# Substitutions in a minibinder against a Streptomyces immunity protein

The binder covers a surface of β-strands and adjoining loops on immunity protein 53 of a Streptomyces polymorphic toxin system. This surface mixes aromatic and aliphatic side chains with charged groups and exposed backbone.

Target sequence: METWDPGYQRRTIGLEEAWDAYRRLPLHVSASFSWNDCEEETLIVGVEPEFSTVTMGRERSFWNLRVSEDEEKVPIRMGPDDYMWPRGCILPRDMGLELLQKVDDFDSLFDEYSWAEG

The 63-residue starting binder: MSEAEIRAARASLDAIERKLDNGEPLTSGDQIRAISINPQTKDNRELNELARDLGWRAIRAMQ

Computed backbone of the complex, before any changes:
């Protein structure tokens, strides 16, 4: 099933190994983690020095986890590229790990958290 | 989006689309770019839909 993707180099690892890698990630390193349940549902977690992002793919769309209603787009750096990201979707760094620890049930995650369609 | 931002986003998405159309291997960076471009394009319906569609094509191609 799953790939972990630190520094844009793809590797397939187990969930517990991914959680450990996330915890050990140096603060100056960017990484992403993806978990696929099937072709139709995926969770993608981006980790940066000072924040994280969480994107769920389902229903042929993308949904970004949000912690506030602030829709203002602000510049963030993810990996080597810059993006204009909704401010309310810029998460605490450790929140991405929280989501990876719960990835068994996409319906529960979708209902438990607030999401903005991309 | 500024015109420069539109051009940059479109160029990135076109490169990903070219790889998908030609059956070329995608990098994990290609997937991350498509899903990360998507939310910044909400004021440009064409680009927003393209980023969404290419993000899903990339996910399925890498499985």
């Amino acid at each position: 099933m799953e790939t972990w993707d630190p520094g844009y180099q793809r590797r397939t690892i187990g969930l517990e190994e991914a959680w450990d890698a996330y915890r050990r990630l140096p603060l100056h390193v960017s990484a992403s983690f993806s978990w696929n349940d099937c072709e139709e549902e995926t969770l993608i977690v981006g980790v940066e020095p000072e924040f994280s992002t969480v994107t769920m793919g389902r229903e042929r769309s993308f949904w970004n986890l949000r912690v506030s209603e602030d829709e203002e787009k602000v510049p963030i750096r993810m990996g080597p590229d810059d993006y204009m990201w909704p401010r309310g979707c810029i998460l605490p760094r450790d929140m991405g790990l929280e989501l990876l620890q719960k990835v068994d049930d996409f319906d529960s995650l979708f209902d438990e958290y607030s999401w903005a369609e991309g | 989006m500024s015109e420069a931002e539109i051009r940059a986003a479109r160029a990135s998405l076109d490169a990903i689309e070219r790889k998908l159309d030609n059956g070329e291997p995608l990098t994990s960076g290609d997937q991350i770019r498509a899903i990360s471009i998507n939310p910044q394009t909400k004021d440009n319906r064409e680009l927003n839909e393209l980023a969404r569609d290419l993000g899903w094509r990339a996910i399925r191609a890498m499985q």

All structures and binding effects described here are predicted by computation, and none is measured. Each mutant is made from, and compared with, the best design so far, called the incumbent. Substitutions always refer to the binder, which initially meets the target mainly through helices 2 and 3.

## 1. I35M and M62F

The I35M, M62F mutant is predicted to bind far more weakly than the starting design. Originally, I35 in helix 2 rests against target I44, T55 and F62, while M62 in helix 3 contacts target R10 and hydrogen-bonds to it through its backbone. Both replacements are hydrophobic, so shape may matter, but the mutant has no reliable pose to show this.

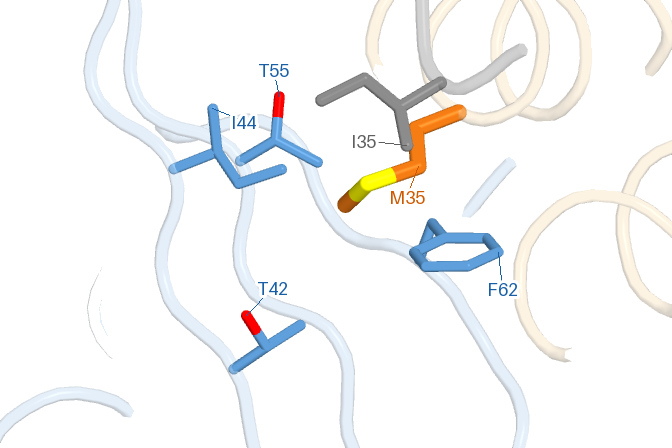
I35M beside target I44, T55 and F62, with the old side chain gray, the new one orange and target residues blue. Each close-up shows one of several predicted models, with close polar atoms joined by dashes; some don't hold up in repeat predictions, and the text doesn't count them.

## 2. R33K and K42Y

With R33K and K42Y, predicted binding is much weaker. Binder R33 forms a salt bridge with target D81, and binder K42 hydrogen-bonds to the backbone of target E117. Lysine has less reach than arginine, and tyrosine lacks lysine's charge, so either link could suffer, although the mutant cannot be placed with confidence.

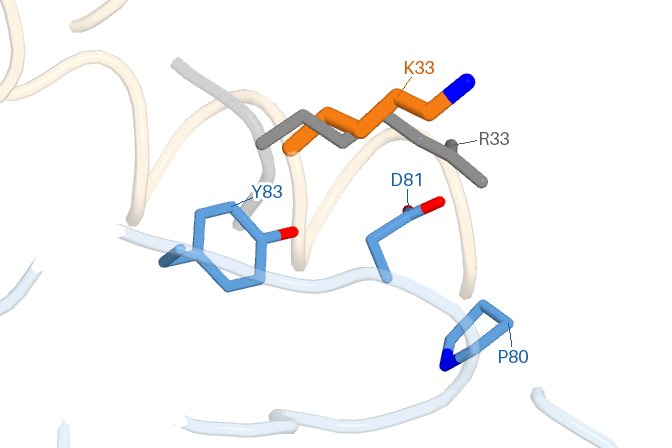
R33K near target P80, D81 and Y83.

## 3. E5R, S28T and I59L

Combining E5R, S28T and I59L gives a mutant predicted to bind far more weakly. In the incumbent, E5 grazes target M84, S28 lies against target Y8, and I59 fits among target T42, I44 and F62. Leucine's different branching could disturb that fit, but no dependable pose emerges and the effects cannot be separated.

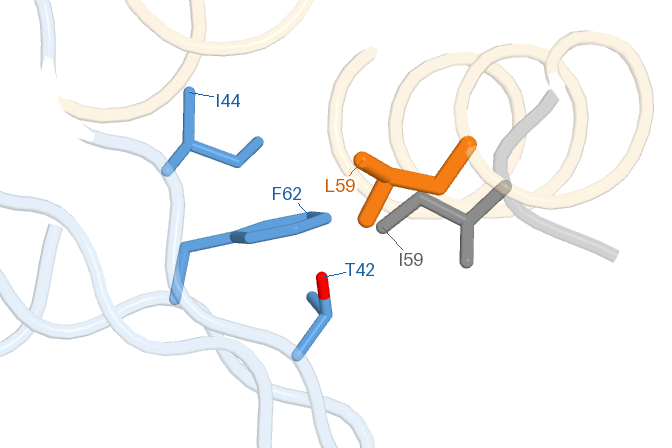
I59L with target T42, I44 and F62.

## 4. S28V, W56A and Q63R

The mutant carrying S28V, W56A and Q63R is predicted to bind much more weakly. Binder W56 spans target E40, G57, R58, R60 and F62 and hydrogen-bonds to the backbone of target S61, whereas binder S28 and Q63 make modest contacts. Losing the broad indole ring is the likeliest cause, though it is not tested alone and the mutant's placement is uncertain.

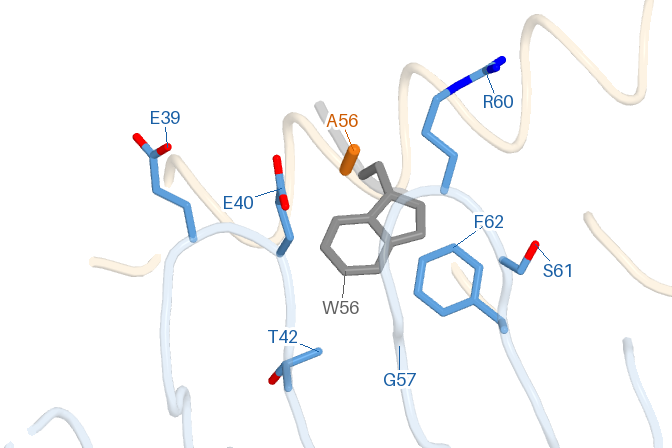
W56A among target E40, G57, R60, S61 and F62.

## 5. S28F and Q40M

S28F and Q40M together greatly weaken predicted binding. Phenylalanine adds bulk where serine meets target Y8, and methionine cannot reproduce glutamine's hydrogen bond to the backbone of target M84. No trustworthy pose shows what the new side chains do.

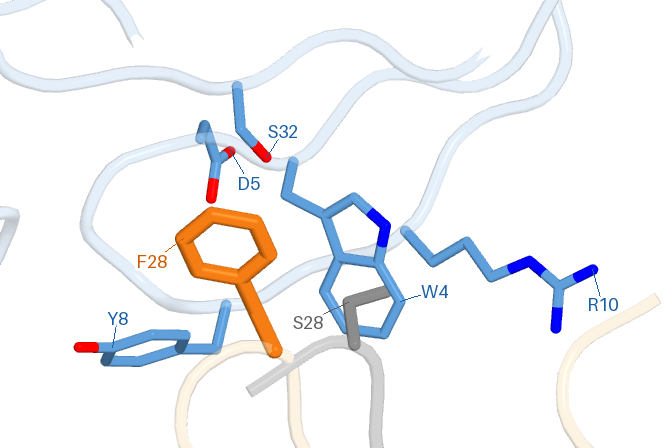
S28F near target W4, Y8 and S32.

## 6. I37M and Q40R

With I37M and Q40R, the binder is predicted to bind far more weakly. Its I37 only brushes target Y83, while its Q40 both touches and hydrogen-bonds to target M84. A longer, charged arginine may be unwelcome near target K73, but the mutant's pose is too uncertain to confirm this.

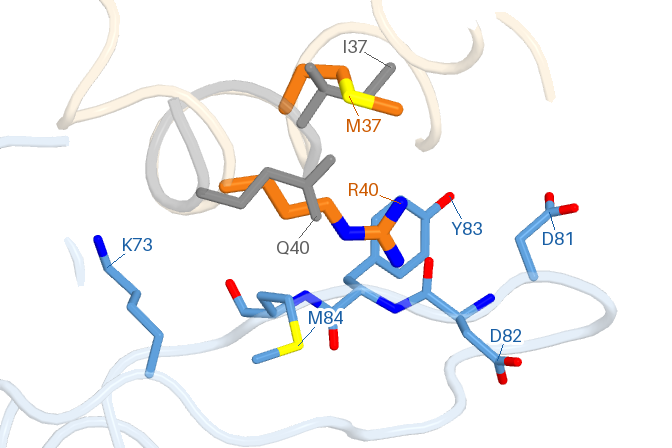
Q40R and I37M, overlaid on the incumbent's pose, near target K73, Y83 and M84.

## 7. R33L and Q63H

The R33L, Q63H mutant is predicted to bind more weakly. Binder L33 lies against target Y83 but gives up the salt bridge to target D81, and binder H63 reaches target E2 and N36. Binder W56 also loses its hydrogen bond to target S61. The lost polar links apparently outweigh both the new packing and the separation of binder R60 from the like-charged target R60.

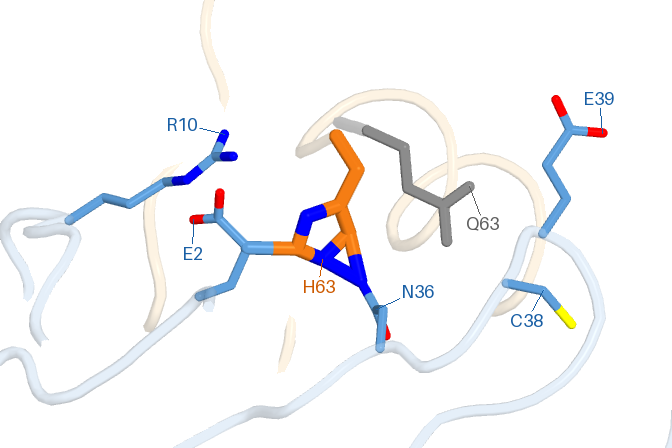
Q63H with target E2, R10 and N36.

## 8. I35F and A51W

Introducing I35F and A51W makes predicted binding far weaker. Phenylalanine may crowd the site that isoleucine occupies at target I44, T55 and F62. Binder A51 has no persistent target contact, but tryptophan adds considerable bulk there too. Without a credible pose, the cause remains open.

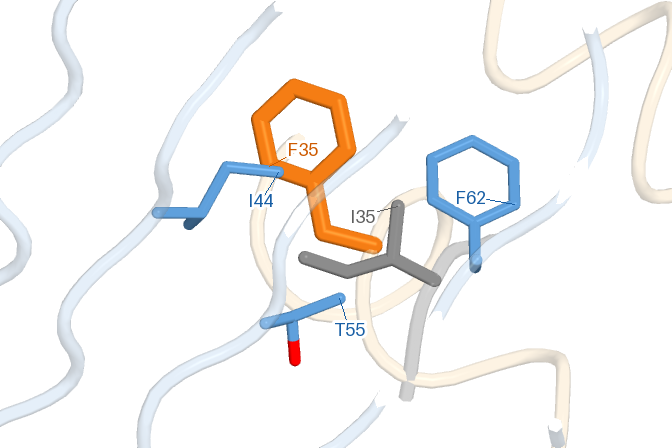
I35F against target I44, T55 and F62.

## 9. Q31M and Q40N

The binder with Q31M and Q40N is predicted to bind more weakly, so the starting design remains the incumbent. Binder M31 gains packing with target W4 and I44, and binder N40 keeps the hydrogen bond to target M84. These local contacts do not explain the decline. Elsewhere, binder D53 gains a salt bridge to target R60, but binder I32 leaves target S32 and binder W56 loses its bond to target S61, which may contribute.

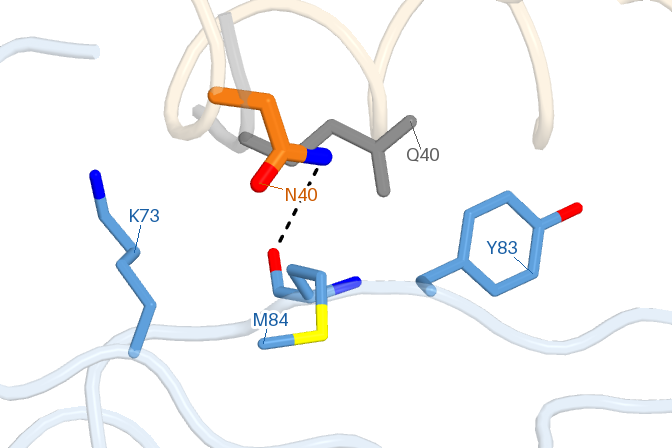
Q40N beside target K73, Y83 and M84.

## 10. E5Y and P39W

The E5Y, P39W mutant is predicted to bind more tightly and becomes the incumbent. Binder P39 touches target W85 and makes a backbone hydrogen bond to target K73. Tryptophan instead spreads across target T55, F62, N64, W85 and G118 and hydrogen-bonds to the F62 backbone. Binder S28 gains hydrogen bonds to target E2 and S32, while binder I32, I35 and N38 shed some packing. Because binder Y5 has no stable target contact, the larger surface at position 39 is the more plausible explanation, although neither substitution is isolated.

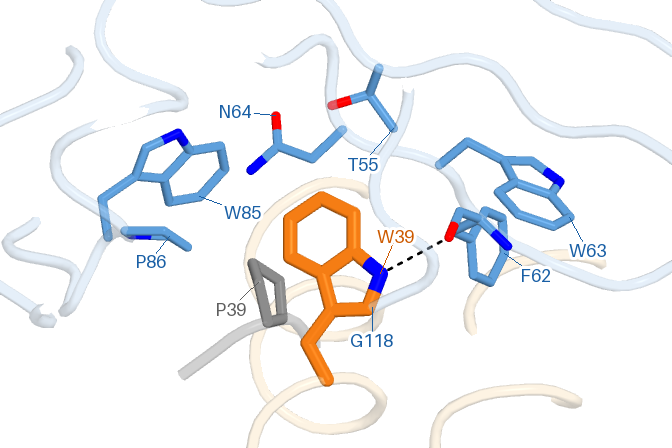
P39W among target T55, F62, N64, W85 and G118.

## 11. I35L and S36K

Adding I35L and S36K yields a mutant predicted to bind far more weakly than the new incumbent. Binder L35 retains target T55 and F62 and adds I44, while binder K36 extends from target Y83 to M78 and W85. The added contacts evidently do not help, perhaps because placing a charged amine among largely nonpolar side chains costs it its hydration.

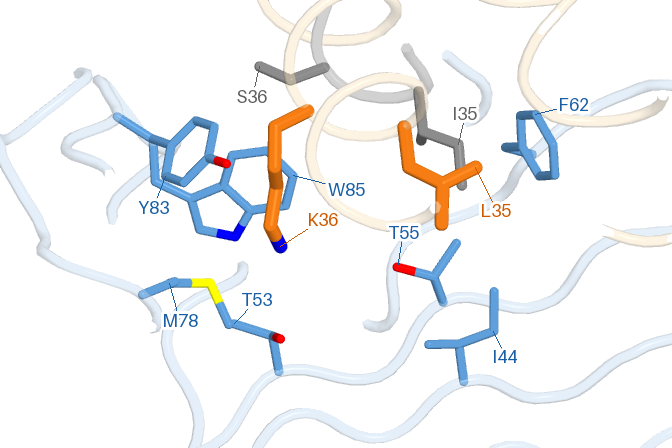
I35L and S36K with target I44, T55, F62, M78, Y83 and W85.

## 12. S28F and Q40M

On the current incumbent, S28F and Q40M give a mutant predicted to bind more tightly, and both are carried forward. Binder F28 exchanges serine's hydrogen bonds for packing across target W4, S32, I44 and G46, a partly hydrophobic patch suited to a ring. Binder M40 gives up the bond to target M84 and lies along target K73 and M84. Binder S36 now bonds to the M84 backbone instead, and binder R33 trades its salt bridge for a bond to the backbone of target D82.

The same pair is strongly unfavorable in mutant 5. The backgrounds differ only by E5Y and P39W, so these may seat helix 2 in a way that accommodates the pair.

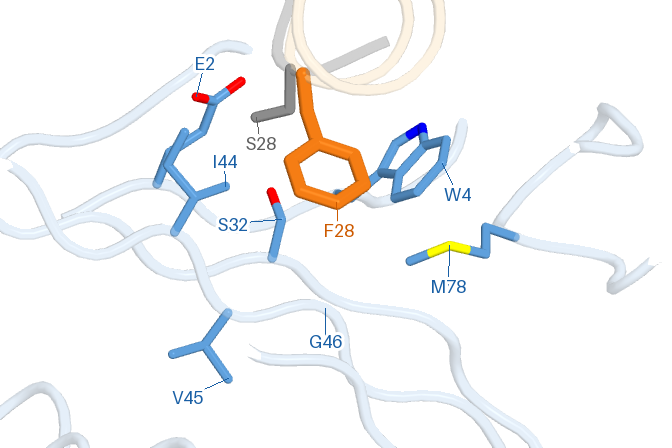
S28F with target W4, S32, I44 and G46.

## 13. P25E, Q31L and W39M

With P25E, Q31L and W39M, the binder is predicted to bind more tightly, and this mutant takes over as incumbent. Binder L31 settles against target I44, which glutamine hardly reaches. Binder W39, by now resting on target N64, P86 and A116 to G118, gives way to a methionine that keeps only N64 and P86. Binder E25 makes no lasting contact, and the binder's G29 backbone gains a hydrogen bond to target Y83. The hydrophobic match at position 31 may help, but credit cannot be assigned individually.

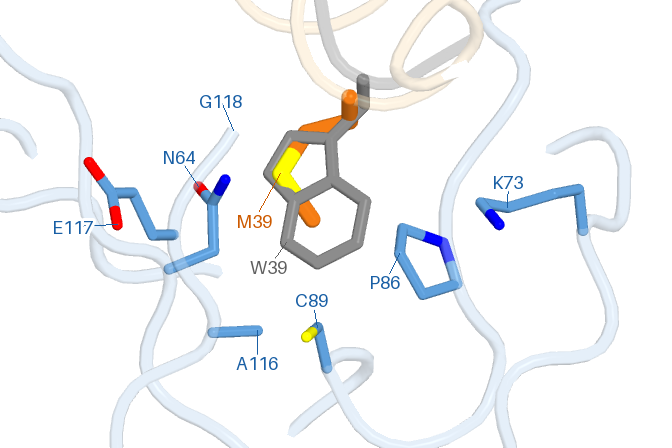
W39M near target N64, P86, A116, E117 and G118.

## 14. R60K and M62L

The R60K, M62L mutant is predicted to bind about as tightly as the incumbent and is not retained. Binder K60 replaces a close approach to the like-charged target R60 with a hydrogen bond to the backbone of target E39, with no evident net benefit. Binder L62 preserves methionine's packing with target W4 and its backbone bond to target R10.

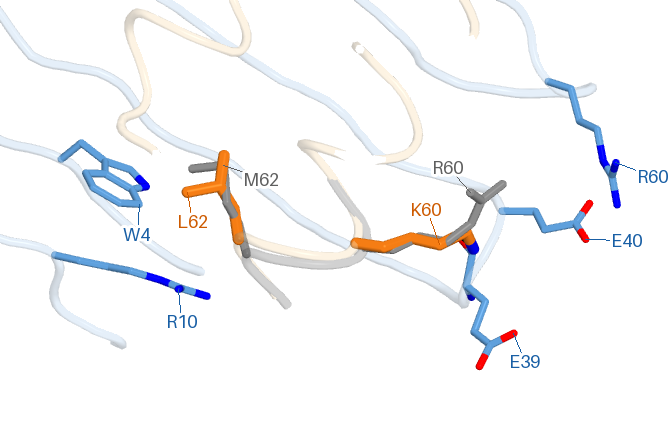
M62L and R60K with target W4, R10, E39 and R60.

## 15. L26F and M39V

L26F and M39V leave predicted binding essentially unchanged, and the incumbent stands. Binder position 26 stays peripheral, skimming target R10 instead of W4. Binder V39 keeps target P86 and swaps N64 for K73, suggesting that this site now accepts nonpolar side chains of different sizes.

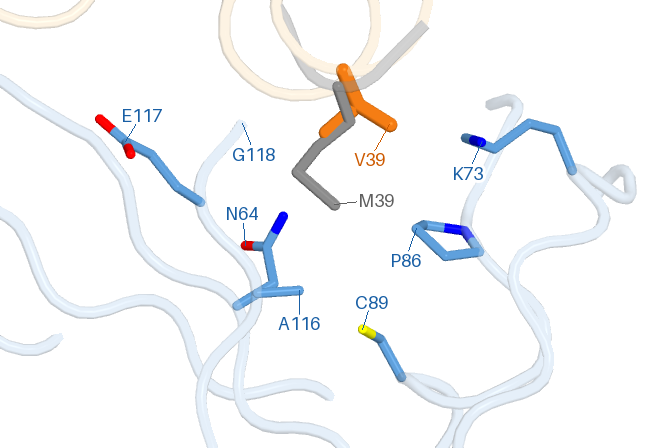
M39V beside target N64, K73 and P86.

## 16. I35L and M40S

The mutant with I35L and M40S is predicted to bind about equally well and is not adopted. Binder L35 holds target T55 and F62 but loses W85. Binder S40 scarcely reaches target K73 and M84, where new packing by binder M1 and Y5 may compensate. Tolerance of leucine here points toward S36K as the problem in mutant 11, although the backgrounds differ.

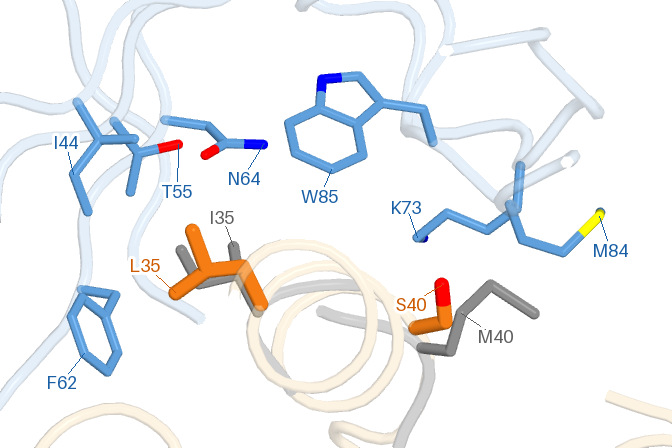
I35L and M40S with target T55, F62, K73, M84 and W85.

## The final design and the target's preferences

The best design is mutant 13, which is predicted to bind far more tightly than the start and has a confidently modelled interface. It carries E5Y, P25E, S28F, Q31L, P39M (by way of tryptophan) and Q40M.

Final sequence: MSEAYIRAARASLDAIERKLDNGEELTFGDLIRAISINMMTKDNRELNELARDLGWRAIRAMQ

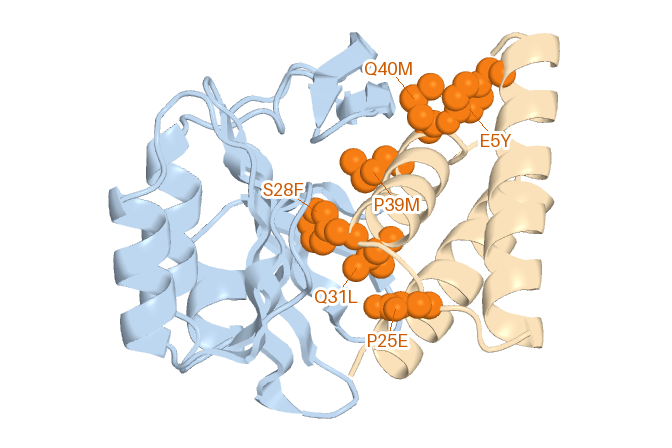
The final complex, with the target pale blue, the binder pale orange and side chains that differ from the start as orange spheres.

The predictions favor a largely hydrophobic face on binder helix 2. It places an aromatic ring at 28 against target W4 and I44, leucine at 31 against I44, and a branched aliphatic residue at 35 against target T55 and F62. Nonpolar side chains at 39 and 40 meet target P86 and M84, with some latitude at both. The choices at 28 and 40 help as a pair, and only after the changes at 5 and 39.

The favored designs also keep binder R33, S36 and K42, whose polar side chains bond to the target backbone. On helix 3 they keep the broad ring of W56, I59 against target T42 and F62, and methionine or leucine at 62 beside target W4. The predictions argue against phenylalanine or methionine at 35, lysine at 36, arginine at 40, and replacing R33 or W56, though each warning comes from mutants with more than one substitution.